# Changing an antibody against a CBM-cenC domain protein

Our target is a CBM-cenC domain-containing protein from Mesorhizobium sp.: MRAALRTVLFSRGFGPELITNGTFDTDLTGWTDSDTGTGESTWSAGAMRLVGVDASNRARRSQVKTLVSGRTYRITFDYVASSGAASIAVGTAVGSASMVSISGPLGIGFFVASQTSVTITAMTGSGGGDVTFDNITLKEQL

We start from this antibody Fv, with each chain numbered sequentially: VH: EVQLVQSGAEVKKPGESLKISCKGSGYTFTDYHIHWVRQAPGQRLEWMGSIYAGDGHTAYNQKFKDRFVFSLDTSVSTAYLQISSLKAEDTAVYYCARARRGAFLYWGQGTTVTVSS VL: DIQMTQSPSSVSASVGDRVTITCSASQGLKNQLNWYQQKPGKAPKLLIYHASNLQSGVPSRFSGSGSGTDFTLTISSLQPEDFATYYCQYFTESSSTFGGGTKLEIK

Folding the sequences together gives this model.
Amino acid sequence: MRAALRTVLFSRGFGPELITNGTFDTDLTGWTDSDTGTGESTWSAGAMRLVGVDASNRARRSQVKTLVSGRTYRITFDYVASSGAASIAVGTAVGSASMVSISGPLGIGFFVASQTSVTITAMTGSGGGDVTFDNITLKEQL
Amino acid sequence: EVQLVQSGAEVKKPGESLKISCKGSGYTFTDYHIHWVRQAPGQRLEWMGSIYAGDGHTAYNQKFKDRFVFSLDTSVSTAYLQISSLKAEDTAVYYCARARRGAFLYWGQGTTVTVSS
Amino acid sequence: DIQMTQSPSSVSASVGDRVTITCSASQGLKNQLNWYQQKPGKAPKLLIYHASNLQSGVPSRFSGSGSGTDFTLTISSLQPEDFATYYCQYFTESSSTFGGGTKLEIK
Repeated sequence: MRAALRTVLFSRGFGPELITNGTFDTDLTGWTDSDTGTGESTWSAGAMRLVGVDASNRARRSQVKTLVSGRTYRITFDYVASSGAASIAVGTAVGSASMVSISGPLGIGFFVASQTSVTITAMTGSGGGDVTFDNITLKEQL
Repeated sequence: EVQLVQSGAEVKKPGESLKISCKGSGYTFTDYHIHWVRQAPGQRLEWMGSIYAGDGHTAYNQKFKDRFVFSLDTSVSTAYLQISSLKAEDTAVYYCARARRGAFLYWGQGTTVTVSS
Repeated sequence: DIQMTQSPSSVSASVGDRVTITCSASQGLKNQLNWYQQKPGKAPKLLIYHASNLQSGVPSRFSGSGSGTDFTLTISSLQPEDFATYYCQYFTESSSTFGGGTKLEIK
């Protein structure tokens, strides 16, 4: 596949970036701190780092997006786990995975928006974890 | 390729204002912050602050929160640094930069500002 | 606020020499320290990110090390193009501080 054709095919399949501050180049602004217990969500070396211990002690960061109900969206992200696991949960509230839950290492998933107000939550798993997320994207599949 | 291209050199008198531009290309401008860095003649680099091109939120080094204003025109992928009430000590080279993983990988060529009576 | 002390402020060396430049912080850092090279009239160029990672396209004679409060940039065998000023940079969320610089001159 020619480089120019490949570029056109990728750009034609998806809408514009919908995540606020998904590159974490400078800070976590736009991602609400929803940590529970001893969970810690921090900006570390240009990434979102989540450190959680268990189901009661989770690191969590979220943002709410206004989407179009019935449309299909793709989430992608870079994912590195030093221990345990974390996921991107998409649902109706912080921590809800009613639309999709995606973990690493491949960091890609699709969902259909079931309502207009959609919450994207990055959070550690119930068994805890030390995980970094970077380059989080959300785009409509066209 | 990622490029940051700044407006040309300025010679100003004390009390005047100026506005430096930094146009980004080769990437999605609204996905990243633009950082501003000053270097007075013979001095170290000084971080002035940043602006997120996606929503315009800013962070200023406390030293630069007066008279220095960051702004954007996202329709032309351009960040601006405005300096009002210029003083002789504002004489410096002003850089814009884009970070990757907390490091300034991409830099504009710099805009030389000379403020003299 | 974290203070950065970079030393030496200048160093004279010959082509082929090994040179070590240090950067010390007033408080411990989590490898959130970068190194830059700047030649006169030019923008800085990133050499090392996160204390020890060599930026793509930078010659392997450059290396970084350290953790906590003390960090080192090493040039293992100086080349003529390495005569420049070197800066460390400590960064945190929405904040950055540069060291005072080290001017590397030909002996």

The site lies mostly in the target's loops, from Glu17 to Gly30 and at Ala45 and Gly46, with Trp43, Ser44 and Asp134 on strands. Every structure and binding outcome we will see is computed, not measured.

## Heavy-chain Asn31, light-chain Ser50

We begin with asparagine in place of heavy-chain Asp31, which lies against the target's like-charged Glu17. Serine goes in place of light-chain His50, which hydrogen-bonds to the target's Ala45 backbone.

Carrying these changes, the modelled complex appears far less stable than the starting one. No reliable pose emerges; losing the histidine's contact may outweigh any relief of repulsion.

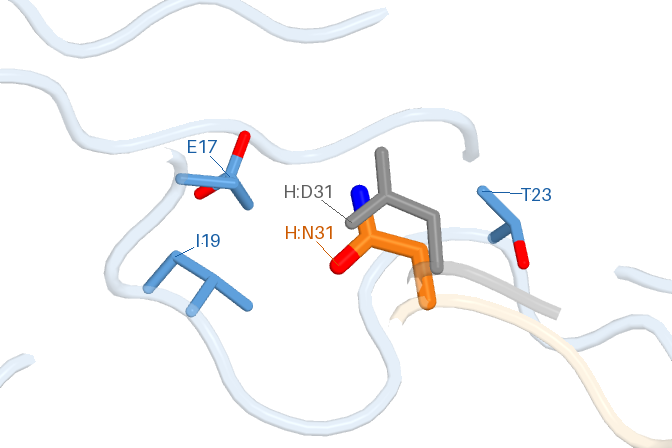
Asparagine in place of heavy-chain Asp31 near target Glu17, Ile19 and Thr23, with the old side chain gray, the new orange and the target blue. The close-ups each come from a single predicted structure, whose polar contacts are dashed; only those that persist from model to model count as bonds in the text.

## Heavy-chain Gln31 and Asp35, light-chain Tyr32

Now try glutamine in place of heavy-chain Asp31, and aspartate in place of heavy-chain His35, which hydrogen-bonds to the target's Thr26. We add tyrosine in place of light-chain Gln32, a partner of the target's Ala45.

Relative to the start, this design is predicted to bind worse. The glutamine rests on the target's Glu17, and the tyrosine spreads across its Trp43, Ser44 and Ala45. But the aspartate hardly reaches its Thr26, and that lost bond may be the greater cost.

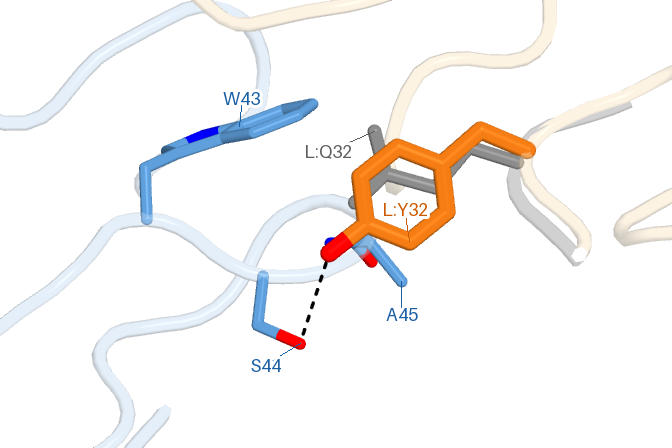
Tyrosine in place of light-chain Gln32, with target Trp43, Ser44 and Ala45.

## Heavy-chain Ser102, light-chain Gln92

Here we have serine in place of heavy-chain Gly102 and glutamine in place of light-chain Thr92. Both originals brush the target's Trp43, the glycine also its Asp25 and Gly46.

The predicted result is a large loss against the start. The antibody finds no dependable placement, perhaps for lack of room.

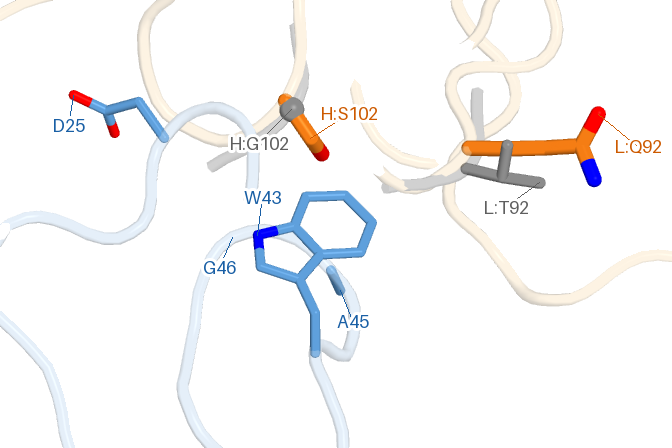
Heavy-chain Ser102 and light-chain Gln92, with target Asp25, Trp43, Ala45 and Gly46.

## Heavy-chain Trp33 and Glu57, light-chain Asp52

Consider tryptophan in place of heavy-chain His33 and glutamate in place of heavy-chain His57, both hydrogen-bonded to the target's Asp27. Aspartate goes in place of light-chain Ser52, which has no steady contact.

The modelled complex appears much less stable than the original, and its pose is uncertain. Plausibly, the target's Asp27 loses two partners and gains a repelling neighbour.

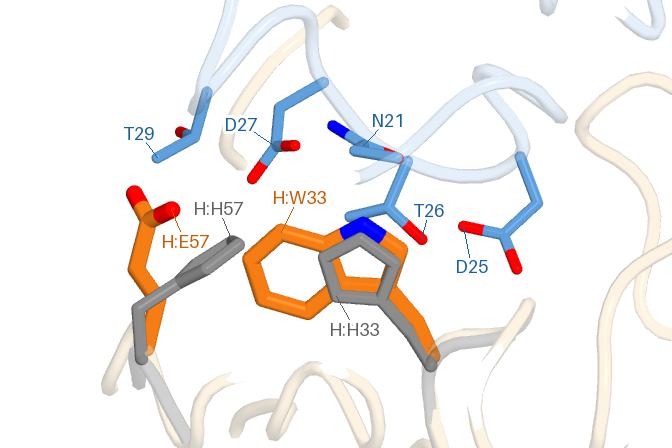
Heavy-chain Trp33 and Glu57 overlaid on the earlier pose, with target Asn21, Asp25, Thr26, Asp27 and Thr29.

## Heavy-chain Glu31, Leu35 and Ser52, light-chain Asn50

The heavy chain takes glutamate in place of Asp31, leucine in place of His35 and serine in place of Tyr52. Asparagine goes in place of light-chain His50. The originals meet the target's Glu17, Thr26, Asn21 and Ala45, respectively.

This design is expected to bind far worse than the start. It has no trustworthy pose, perhaps because several hydrogen-bonding rings disappear together.

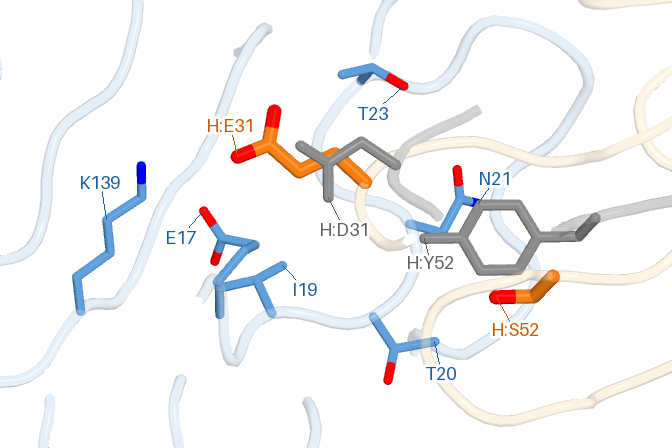
Heavy-chain Glu31 and Ser52, with target Glu17, Ile19, Thr20, Asn21, Thr23 and Lys139.

## Heavy-chain His102, light-chain Ala94

Next comes histidine in place of heavy-chain Gly102, beside the target's Asp25. With it comes alanine in place of light-chain Ser94, which hydrogen-bonds to the target's Thr26 and Asp27.

For binding, the prediction is a steep drop from the start. With the pose unresolved, we can suspect either crowding by the ring or the missing hydroxyl.

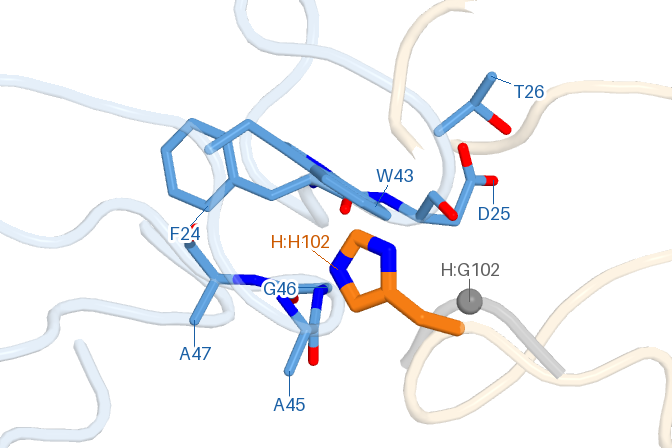
Heavy-chain His102 overlaid on the earlier pose, with target Phe24, Asp25, Thr26, Trp43, Ala45, Gly46 and Ala47.

## Heavy-chain Arg31, Arg55, Asp99 and Tyr101

In the heavy chain, we put arginine in place of both Asp31 and Asp55, aspartate in place of Ala99, and tyrosine in place of Arg101. Asp31 meets the target's Glu17; the others graze its Thr20, Asp25 and Asp134, respectively.

The computed complex looks far less stable than the starting one, with no settled pose. Adding an acid and removing a base near the target's aspartates may be responsible.

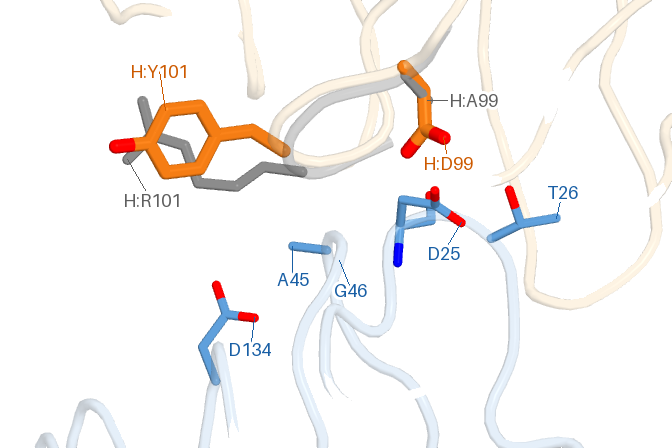
Heavy-chain Tyr101 and Asp99 overlaid on the earlier pose, with target Asp25, Thr26, Ala45, Gly46 and Asp134.

## Heavy-chain Thr32 and Asn50

Take threonine in place of heavy-chain Tyr32, which rests on the target's Thr23, and asparagine in place of heavy-chain Ser50, which skims its Thr26.

Relative to the start, this design is predicted to bind better, and we keep both changes. The threonine makes no steady contact and the asparagine only a faint one, so neither explains the gain directly. A shifted fit might: heavy-chain Arg100 forms a salt bridge with the target's Asp25, although heavy-chain His57 loses its bond to the target's Asp27.

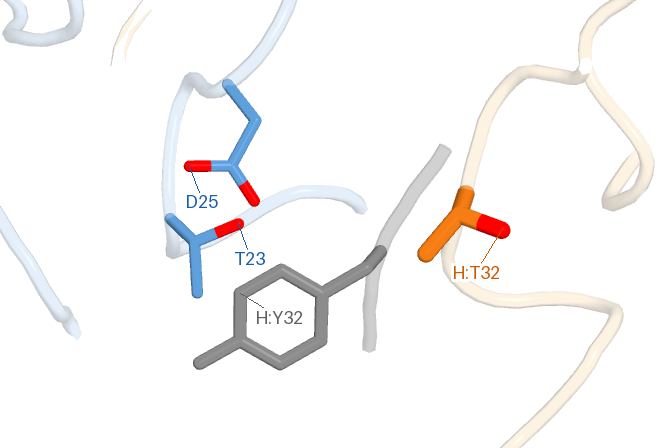
Threonine in place of heavy-chain Tyr32, with target Thr23 and Asp25.

## Heavy-chain Phe99 and Phe102, light-chain Asp93

We put phenylalanine in place of both heavy-chain Ala99 and Gly102. The alanine grazes the target's Asp25, and the glycine now shares a backbone hydrogen bond with it. Aspartate goes in place of light-chain Glu93, which lies against the target's Asp27 and Trp43.

The predicted result is a heavy loss against the best design so far. No convincing pose remains, possibly because the rings force the backbones apart.

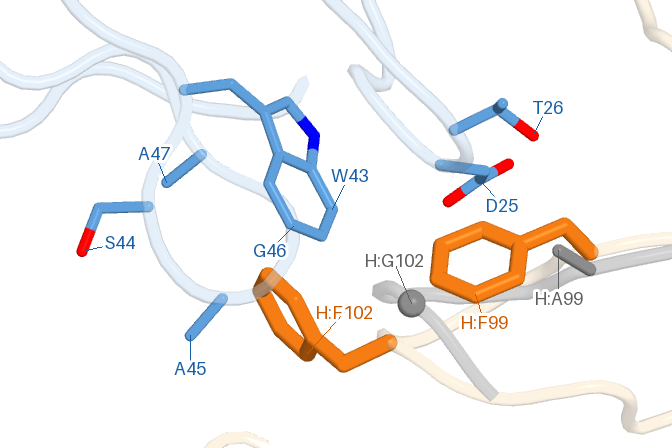
Heavy-chain Phe102 and Phe99 overlaid on the earlier pose, with target Asp25, Thr26 and Trp43 through Ala47.

## Heavy-chain Ile102, light-chain Leu93

What about isoleucine in place of heavy-chain Gly102, and leucine in place of light-chain Glu93? The originals hydrogen-bond to the target's backbone at Asp25 and Trp43, respectively.

The modelled complex appears much less stable than the best design so far. Its pose is unclear, but a branched side chain may not fit where glycine sits.

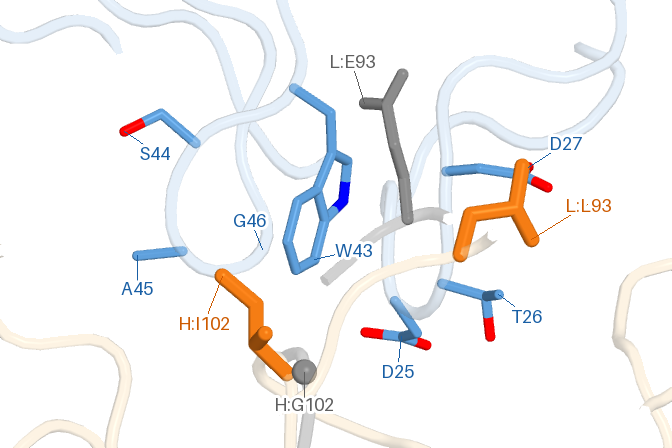
Light-chain Leu93 and heavy-chain Ile102 overlaid on the earlier pose, with target Asp25 through Asp27 and Trp43 through Gly46.

## Heavy-chain Tyr55, light-chain Lys91 and Ser92

Tyrosine goes in place of heavy-chain Asp55, which just reaches the target's Thr29. The light chain takes lysine in place of Phe91, which lies on the target's Thr26 and Trp43, and serine in place of Thr92, at the edge of that tryptophan.

Against the best design so far, predicted binding improves, and all three changes stay. The tyrosine covers the target's Thr20 and Thr29 and hydrogen-bonds to its Gly30 backbone. The lysine keeps the phenylalanine's contacts and adds a bond to the target's Thr26 backbone, while the serine stays peripheral. Shedding negative charge may also suit this acidic site, though we cannot divide the credit.

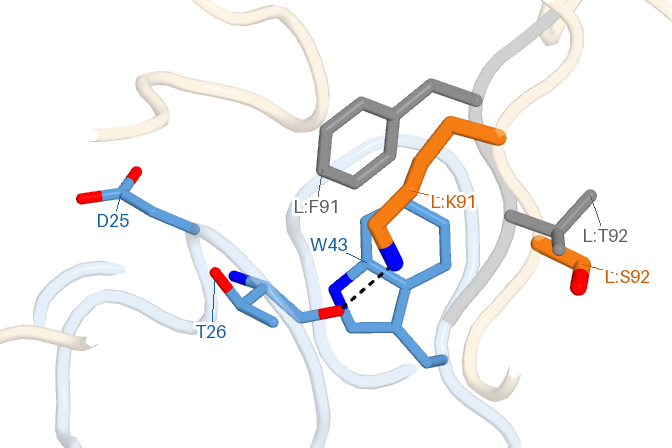
Light-chain Lys91 and Ser92, with target Asp25, Thr26 and Trp43.

## Heavy-chain Met50 and Ser99, light-chain Glu92

Now we have methionine in place of heavy-chain Asn50, serine in place of heavy-chain Ala99, and glutamate in place of light-chain Ser92. All three originals lightly touch the target's Thr26.

The prediction is a large loss relative to the best design so far. There is no firm pose to inspect, but another acid near the target's acidic loop is one suspect.

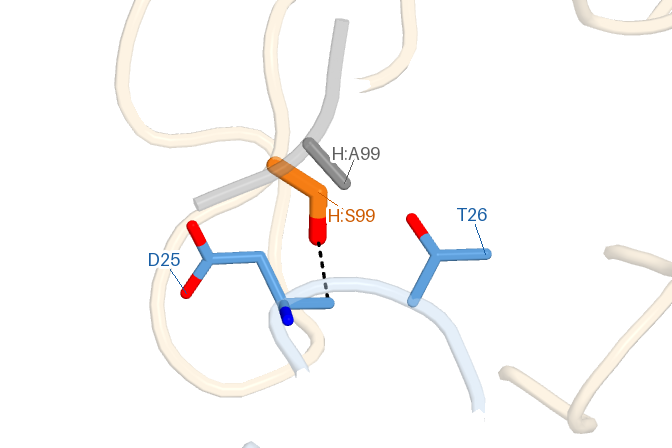
Serine in place of heavy-chain Ala99, with target Asp25 and Thr26.

## Heavy-chain Ser102, light-chain Ile93

We pair serine in place of heavy-chain Gly102, still bonded to the target's Asp25, with isoleucine in place of light-chain Glu93, now bonded to the target's Leu28 backbone.

The computed complex looks far less stable than the best design so far, and cannot be placed reliably. Even a small side chain may be too much at heavy-chain 102, though the other change could contribute.

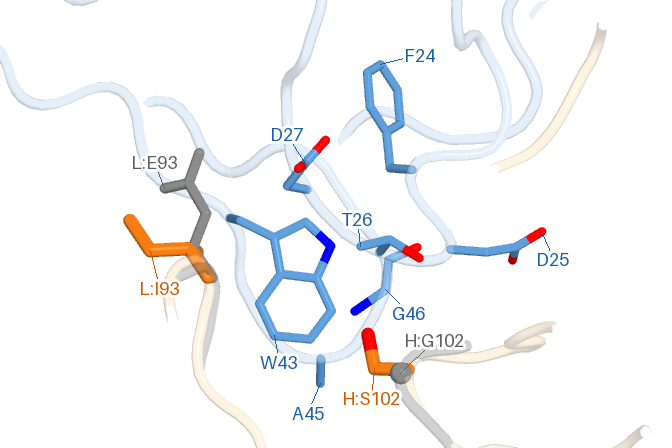
Light-chain Ile93 and heavy-chain Ser102 overlaid on the earlier pose, with target Phe24 through Asp27, Trp43, Ala45 and Gly46.

## Heavy-chain Leu31, Tyr32, Met99 and Tyr100

The heavy chain takes leucine in place of Asp31 and tyrosine in place of Thr32, neither of which now has a steady contact. It also takes methionine in place of Ala99, which grazes the target's Asp25 and Thr26, and tyrosine in place of Arg100, salt-bridged to that aspartate.

This design is predicted to bind better than the best design so far, and we keep it. The leucine meets the target's Glu17, the restored tyrosine its Thr23, and the flexible methionine its Asp25 and Thr26. Heavy-chain Tyr100 makes little contact. Added packing seems to outweigh losing the salt bridge and the hydrogen bonds from light-chain His50 and Glu93.

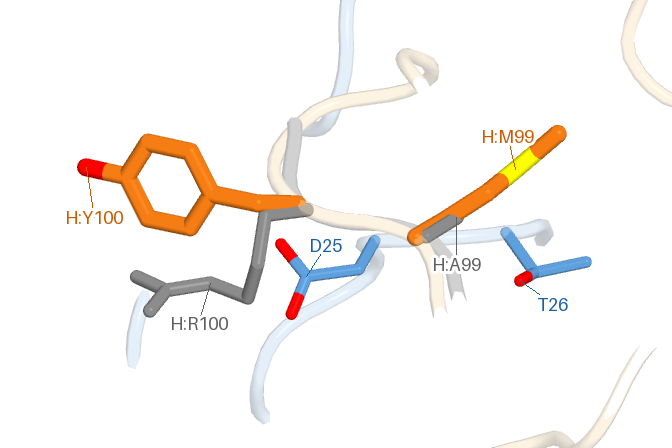
Heavy-chain Met99 and Tyr100, with target Asp25 and Thr26.

## What this target wants

That design is the best overall, predicted to bind far better than the start, with a confidently modelled interface: VH: EVQLVQSGAEVKKPGESLKISCKGSGYTFTLYHIHWVRQAPGQRLEWMGNIYAGYGHTAYNQKFKDRFVFSLDTSVSTAYLQISSLKAEDTAVYYCARMYRGAFLYWGQGTTVTVSS VL: DIQMTQSPSSVSASVGDRVTITCSASQGLKNQLNWYQQKPGKAPKLLIYHASNLQSGVPSRFSGSGSGTDFTLTISSLQPEDFATYYCQYKSESSSTFGGGTKLEIK

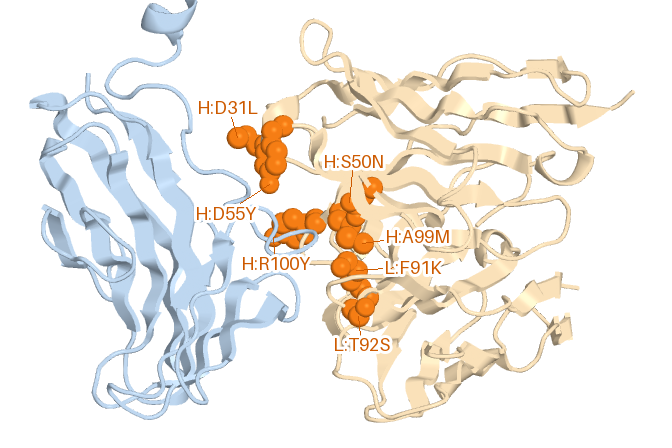
The final complex, with the target pale blue, the antibody pale orange, and side chains that differ from the start as orange spheres.

The predictions favor a close fit around the target's Asp25, Thr26 and Asp27. In the heavy chain, that means hydrogen-bonding histidines at 33 and 35, flexible methionine at 99, and glycine at 102, letting the backbones meet. Farther out, they favor heavy-chain leucine at 31 and tyrosines at 52 and 55, covering the target's Glu17, Thr20, Asn21 and Thr29.

In the light chain, they favor Lys91, which combines packing with a bond to the target's backbone, and keeping Gln32, His50 and Glu93 against the surface around the target's Trp43 and Ala45.

They argue against any side chain at heavy-chain 102, against replacing the contacting histidines, and against adding acids near the target's aspartates. Since changes always came in groups, each preference remains an inference.